Client: The target is a transposase IS200-like domain-containing protein from Verrucomicrobiota: MAEPPRLPAILLPWEQSIIYFVTICVKDRRKVLATPEVFDAIKATISQLRKWHVLAGVIMADHVHWVVSPVDDRDLSVGDFSHGFKRLLRQRLDPQSWEWQRGCFDRLLRSDDNLRSKWIYVKDNPVRHGLVHKAEDWPYYLDFINEADRGSCQLPLQRERLQFRGVGGR

The starting design is a 70-residue minibinder: MSDKKMLMIVKPEPLPDGTVRLNITVNPSPEMDDLAEEVAFDLVDELDERGVPVSGLRITQKDLTPEDVQ

In silico complex, binder last:
């Protein structure tokens, strides 16, 4: 039953996995996130999360979208994810003049088609917001859904195992 | 096409800690999902400014009819 850990691909059997689409917004819509230093801190932060698989994300100027799944504990809430992310990111940044909005926006994804369709649409957000002409020109994103298919070297998070006995990584 | 279903319901739910959860229901489309988020971002800030902090938001897709919003 446990799947072999030989692939960089994300192995999420849809019927047995809980996948959330999460949005966290900066208070007052301040445009403070889309910088190299915040992006580096964000990458370090998500690599520190042990209870969540971060499958993908895009960092906009004033909000961030995440696609996440609990590693093991299906009783974890999206609020636990957002609180942990905000706290750990704050520890990595110099004191900031901005704050996050309280809470987060969440949506449970119920099918594999829903996941890929939603991610494709969201990945195009920087184009729809007039930040770039082509989605691939936006530098502030993480895509372990598609990059696992290509064997990207950004793979420390994709080395975690998704096993059916609770999607525990080892 | 001009009368296609672009319907949205926003229901504030008071919580025991004095904050509000926003329950937003929209017709199923990527465009309505995006619109719901943008409306919610601004609404959360506006409510907080008025002393009604929002601590949670849930967006649900449903085939809404005019009767559902009236």

Where do they meet?

Consultant: The binder's first helix and third strand cover a site that includes target strand residues Thr23 and Phe105 to Arg107, loops around Arg29 and Gln101, and helical Lys118 and Tyr121. All structures and binding effects here are computed estimates, unchecked by experiment. Each round mutates the best design so far, the template.

Client: Binder Asp45, in the first helix, hydrogen-bonds to target Gln101 and the backbone of Asp28 and Arg29, despite Asp28's nearby negative charge. What does p.Asp45Tyr do to affinity?

Consultant: Lowers it, by prediction. No reliable pose emerges, but a bulky ring probably cannot reproduce those hydrogen bonds.

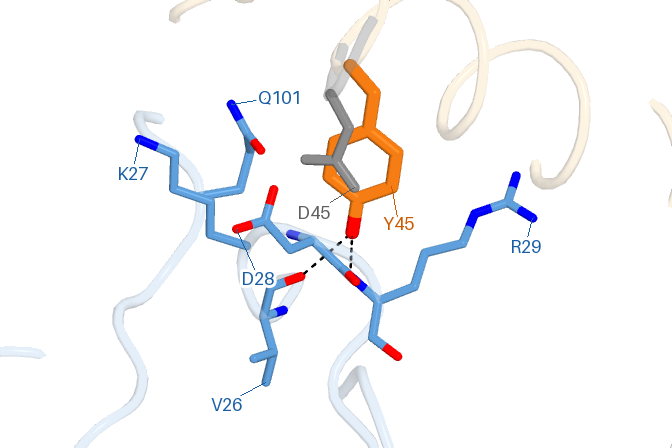
The p.Asp45Tyr site, with the old side chain gray, the new one orange, and target residues including Asp28, Arg29 and Gln101 blue. Dashes in these pictures mark polar contacts in a single prediction; the text follows the consensus of the predictions, so the two can differ.

Client: On the same helix, Asp33 forms salt bridges with target Arg107 and Lys118. Does p.Asp33Gly help or harm binding?

Consultant: It is predicted to harm it, and the binder's placement becomes uncertain. Glycine removes the charge and may also loosen the helix.

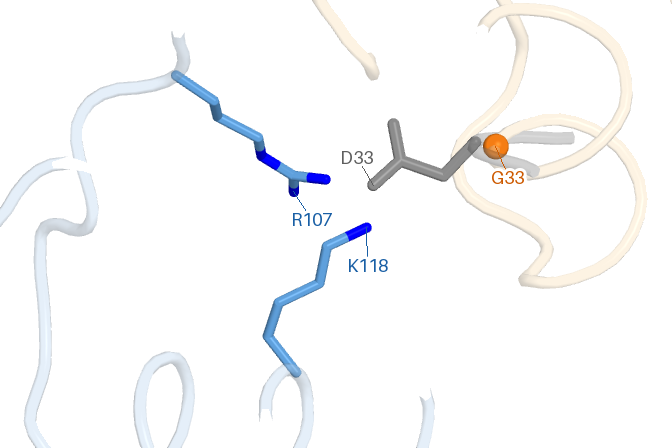
The p.Asp33Gly variant laid onto the template's pose, beside target Arg107 and Lys118.

Client: Binder Phe41 rests against target Thr23, Cys25, Arg29, His63 and Phe105, with a backbone hydrogen bond to Gln101. Is the p.Phe41Glu variant stronger or weaker than the template?

Consultant: Weaker, as modelled, with no dependable pose. Placing a charge in this partly nonpolar patch is probably costly.

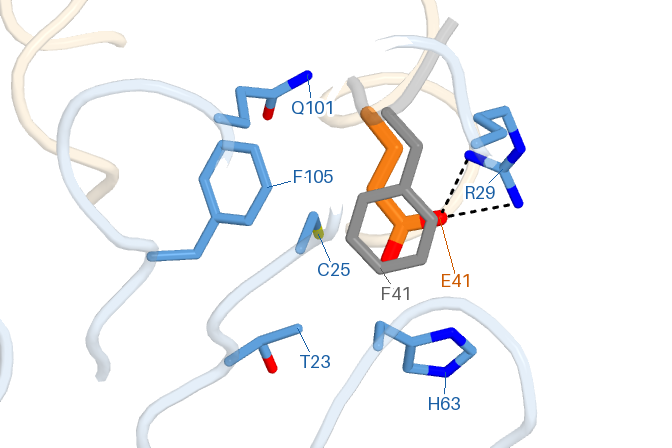
Mutation p.Phe41Glu among target Thr23, Cys25, Arg29 and Phe105.

Client: Its helix neighbour Asp42 pairs with target Arg29. How should p.Asp42Lys rank against the template?

Consultant: Below it in predicted binding. The arrangement is unresolved, though lysine would plausibly repel the arginine that aspartate attracts.

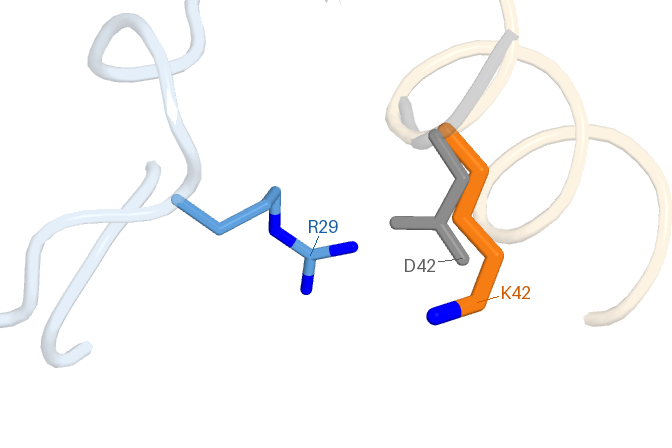
The p.Asp42Lys variant superimposed on the template's pose, near target Arg29.

Client: Gln61, on the binder's third strand, only grazes target Arg107. What does p.Gln61Leu do to affinity?

Consultant: Leaves the estimate about unchanged, so the template stays. Leucine merely brushes target Arg110 and Lys118, suggesting a peripheral position.

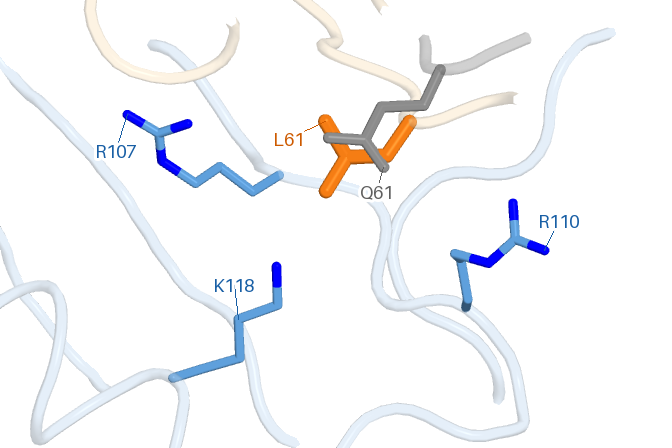
Mutation p.Gln61Leu with target Arg107, Arg110 and Lys118.

Client: Back to binder Phe41, lying against the target patch around Cys25 and Phe105. Tell me plainly whether p.Phe41Trp helps or harms.

Consultant: Harms, the prediction says. There is no trustworthy pose to inspect, but the larger ring may not fit.

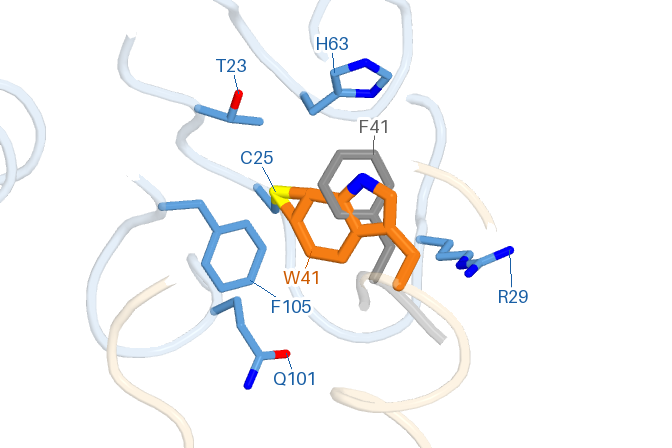
Mutation p.Phe41Trp among target Cys25, Arg29, His63 and Phe105.

Client: Asp34, in the binder's first helix, leans on target Tyr121. Does p.Asp34Glu make a stronger or weaker binder?

Consultant: Neither, about on par in the modelling, and it is not kept. The longer side chain hydrogen-bonds to Tyr121 and reaches a salt bridge with target Arg128, perhaps at an offsetting cost in lost mobility.

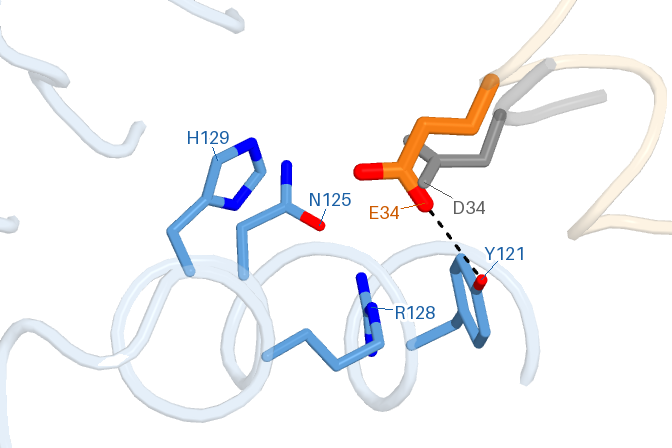
Mutation p.Asp34Glu near target Tyr121, Asn125 and Arg128.

Client: A turn along, binder Glu37 hydrogen-bonds to target Thr23. Where does p.Glu37Leu rank?

Consultant: Below the template, by prediction, with no settled binding geometry. Leucine's side chain cannot hydrogen-bond, which may explain the drop.

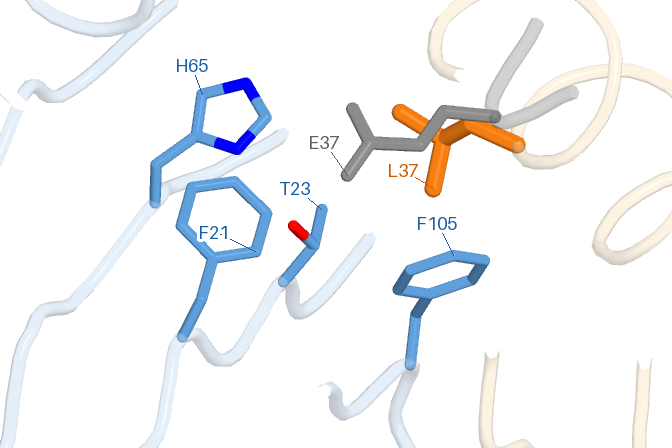
Mutation p.Glu37Leu with target Phe21, Thr23, His65 and Phe105.

Client: Pro30, early in that helix, sits against target Tyr121. What does p.Pro30Asp do to affinity?

Consultant: Raises predicted affinity, so this variant replaces the starting design as template. Aspartate still touches Tyr121 and adds a salt bridge to target Lys118, the likely source of the gain. Elsewhere, binder Pro53 replaces Ser55 against target Arg102, and binder Ile59 meets target Phe105.

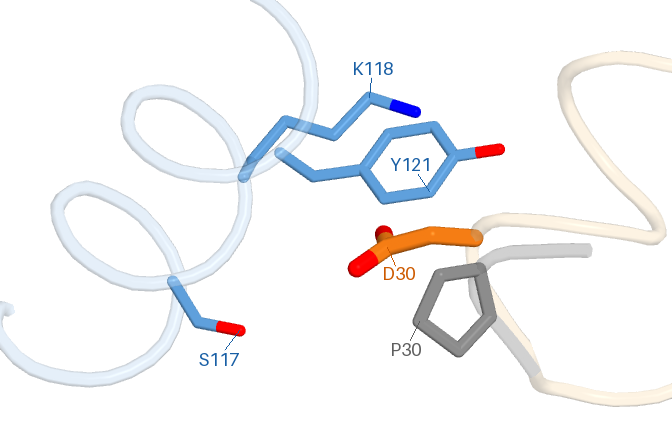
Mutation p.Pro30Asp beside target Ser117, Lys118 and Tyr121.

Client: Binder Phe41 still spans target Thr23, Cys25, Arg29, His63 and Phe105. Does p.Phe41Val help or harm?

Consultant: Helps, as computed, and it joins Asp30 in the template. Valine keeps Arg29, Phe105 and the backbone bond to target Gln101 but gives up the rest. Binder Glu38 gains a backbone hydrogen bond to Arg29, and binder Ile59 shifts to target Arg107. A compact nonpolar group may let the helix settle better, even while touching less.

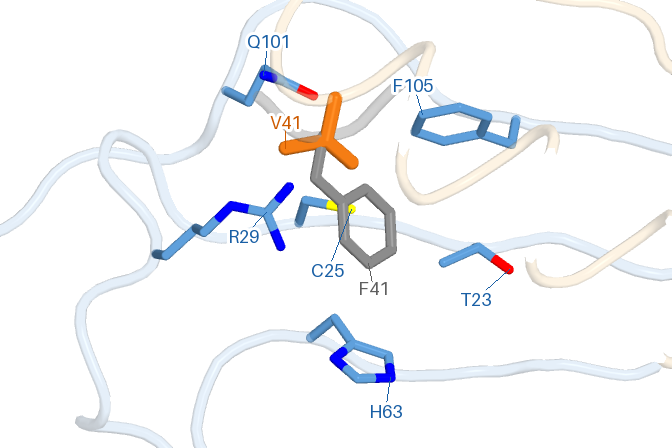
Mutation p.Phe41Val among target Cys25, Arg29, Gln101 and Phe105.

Client: Binder Asp45 now pairs with target Lys27 and hydrogen-bonds to Gln101, still close to Asp28. Is the p.Asp45Glu variant stronger or weaker?

Consultant: Weaker, by prediction. Glutamate has the same partners, so the contacts do not explain the loss.

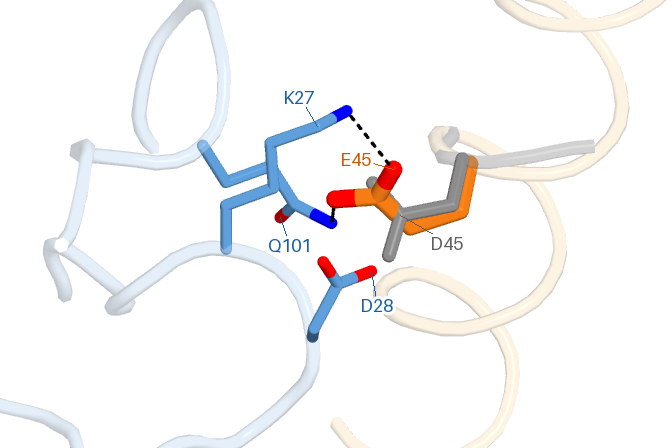
Mutation p.Asp45Glu with target Lys27, Asp28 and Gln101.

Client: In this template, binder Asp34 both touches and hydrogen-bonds to target Tyr121. How does p.Asp34Glu rank this round?

Consultant: Below the template in computed binding. It keeps the hydrogen bond and again reaches target Arg128, but no longer nestles against the tyrosine, which may matter more here. A mutation that is neutral in one design can be costly in another.

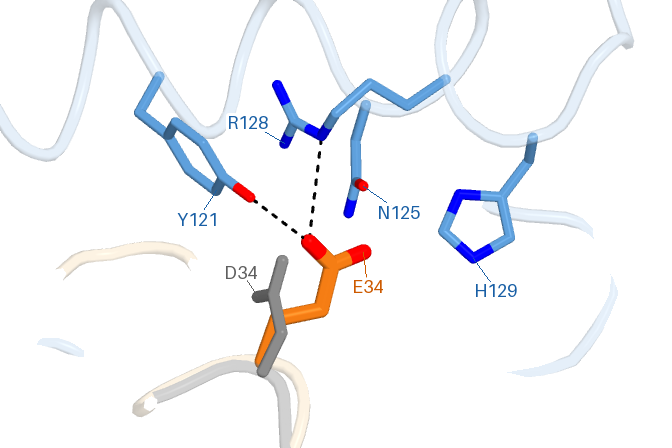
Mutation p.Asp34Glu beside target Tyr121, Arg128 and His129.

Client: And what does p.Asp34Gly, at that same contact with target Tyr121, do to affinity?

Consultant: Lowers the estimate sharply, leaving no convincing pose. Glycine probably sacrifices both the tyrosine contact and some helix stability.

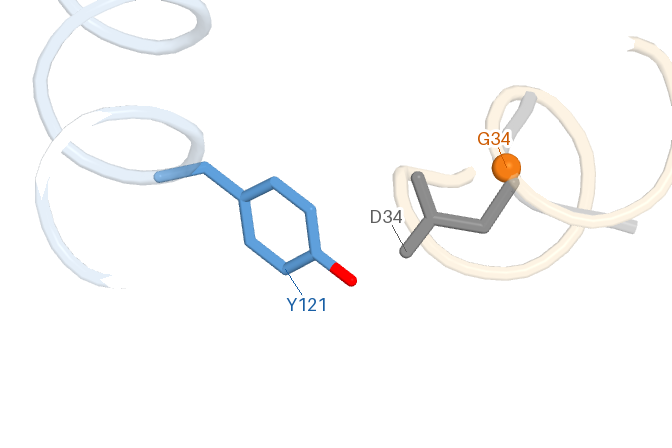
The p.Asp34Gly variant laid onto the template's pose, by target Tyr121.

Client: On the binder's third strand, Arg58 lies against target Asp106 and forms a salt bridge with it. Does p.Arg58Lys help or harm?

Consultant: It is predicted to harm binding greatly. Lysine hardly reaches Asp106, and binder Leu57 loses its backbone hydrogen bonds to target Cys104 and Asp106. Arginine's broad, forked tip may hold the strands together in a way that charge alone cannot.

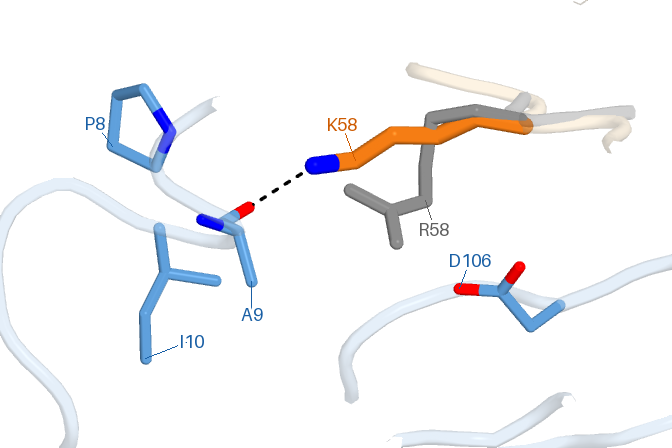
Mutation p.Arg58Lys with the old binder laid onto the new pose, showing target Pro8, Ala9, Ile10 and Asp106.

Client: Besides making those backbone bonds, binder Leu57 contacts target Phe105. Is the p.Leu57Thr variant stronger or weaker?

Consultant: Far stronger, as modelled, and it becomes the template. Threonine makes the same contacts, so they offer no explanation. One possibility is that its branching near the backbone favors the strand shape needed for pairing.

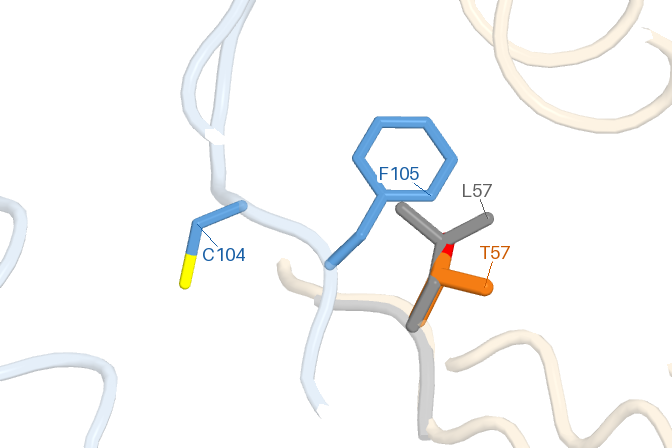
Mutation p.Leu57Thr next to target Cys104 and Phe105.

Client: Glu46, in the binder's first helix, has no lasting target contact. Where does p.Glu46Ile rank?

Consultant: Level with the template in predicted binding, and it is not adopted. Isoleucine finds no steady partner either, presumably why little changes.

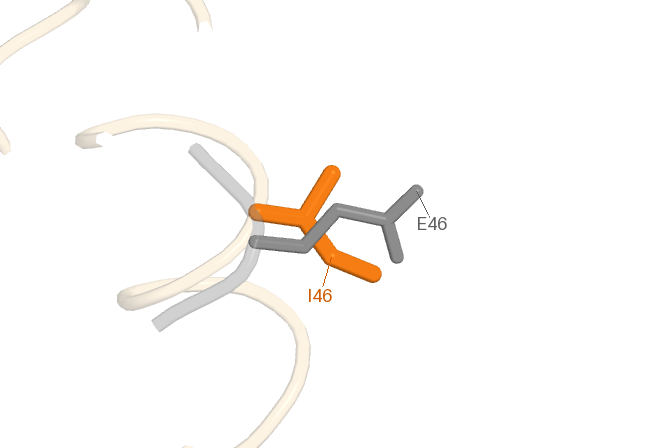
Mutation p.Glu46Ile, with no target residue near enough to draw.

Client: Binder Ile59, on the third strand, pairs backbones with target Asp106 and rests on Arg107. What does p.Ile59His do to affinity?

Consultant: Lowers it, by prediction. Both contacts persist, and binder Gln61 even gains a hydrogen bond to Arg107, so the cause is unclear. Histidine may support the strand less well.

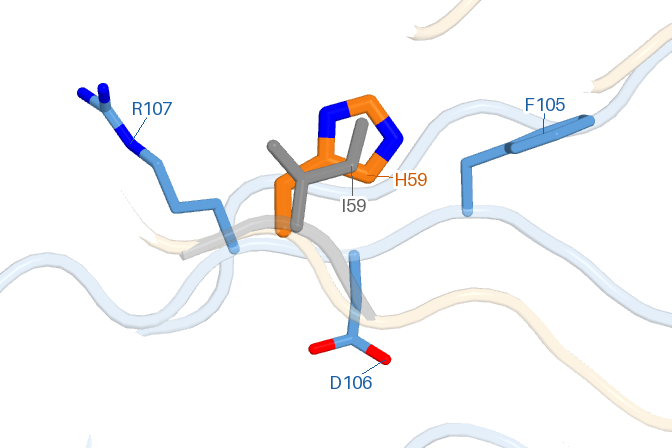
Mutation p.Ile59His alongside target Phe105, Asp106 and Arg107.

Client: Binder Asp30 pairs with target Lys118 and touches Tyr121. Does p.Asp30Trp help or harm?

Consultant: Neither, really, in the modelling, so aspartate stays. Tryptophan spreads over target Asn114, Ser117, Lys118 and Tyr121 and hydrogen-bonds to Ser117, while binder Glu37 gains a salt bridge to target Arg107. These gains may just balance losing the charge pair at position 30 and binder Asp34's hydrogen bond to Tyr121.

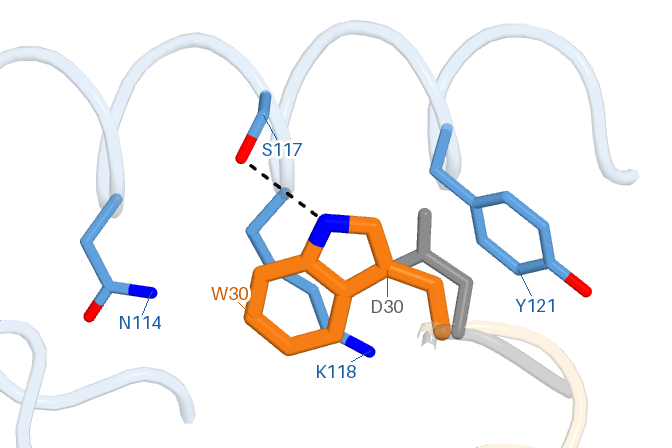
Mutation p.Asp30Trp with target Asn114, Ser117, Lys118 and Tyr121.

Client: Binder Glu37 hydrogen-bonds to target Thr23 and now lies against both it and Phe105. Is the p.Glu37Asn variant stronger or weaker?

Consultant: Neither, about on par by prediction, and the template stands. Asparagine keeps the hydrogen bond and the Phe105 contact. Taken with the leucine result, this suggests that hydrogen bonding matters more here than charge.

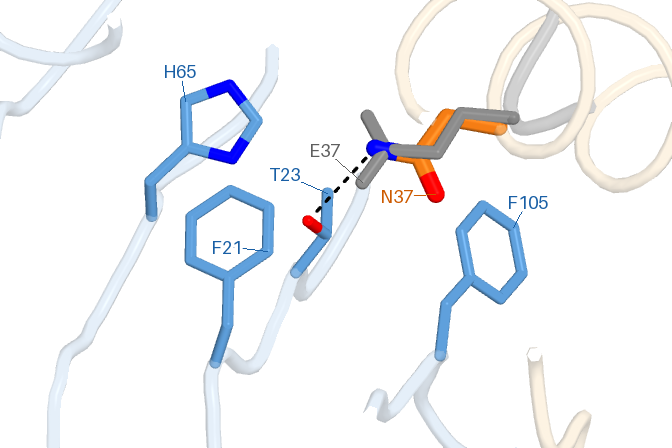
Mutation p.Glu37Asn among target Phe21, Thr23, His65 and Phe105.

Client: Which design comes out best overall?

Consultant: The one carrying p.Pro30Asp, p.Phe41Val and p.Leu57Thr. It is predicted to bind far better than the starting design, with a confidently modelled interface.

Its sequence is: MSDKKMLMIVKPEPLPDGTVRLNITVNPSDEMDDLAEEVAVDLVDELDERGVPVSGTRITQKDLTPEDVQ

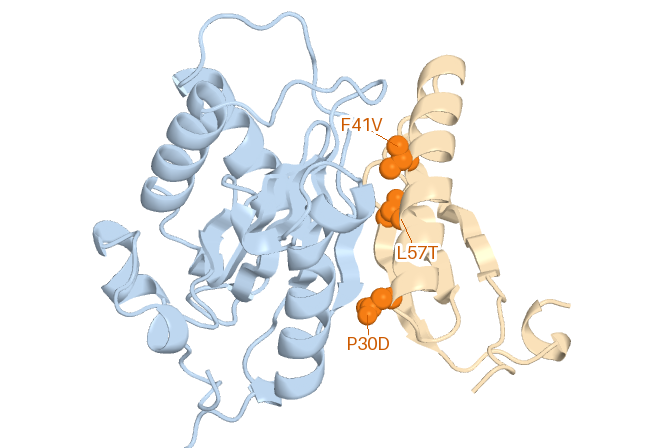
The whole final complex, with the target pale blue, the binder pale orange and side chains that differ from the start as orange spheres.

Client: So what does this target want from a binder?

Consultant: The predictions favor an acidic helix facing the target's basic residues. Binder Asp30 and Asp33 meet target Lys118, with Asp33 also reaching Arg107. Binder Glu38 and Asp42 meet target Arg29, and binder Asp48 meets target Lys27 and Arg102, though no round tests positions 38 or 48. Tryptophan does about as well as aspartate at 30. Short aspartates are preferred at 34, against target Tyr121, and at 45, against target Gln101. Position 37 suits a hydrogen-bonding partner for target Thr23, and 41 suits compact, nonpolar valine against target Phe105.

They also favor a binder strand paired with the backbone of target Cys104 and Asp106, carrying threonine at 57, arginine at 58 and isoleucine at 59. Binder positions 46 and 61 look tolerant, on the evidence of a single mutation each.

The predictions argue against glycine at 33 or 34, leucine at 37, a large ring or an acid at 41, charge reversal at 42 and tyrosine at 45. Even conservative swaps call for care, since glutamate at 45 and especially lysine at 58 preserve the charge yet are expected to weaken binding.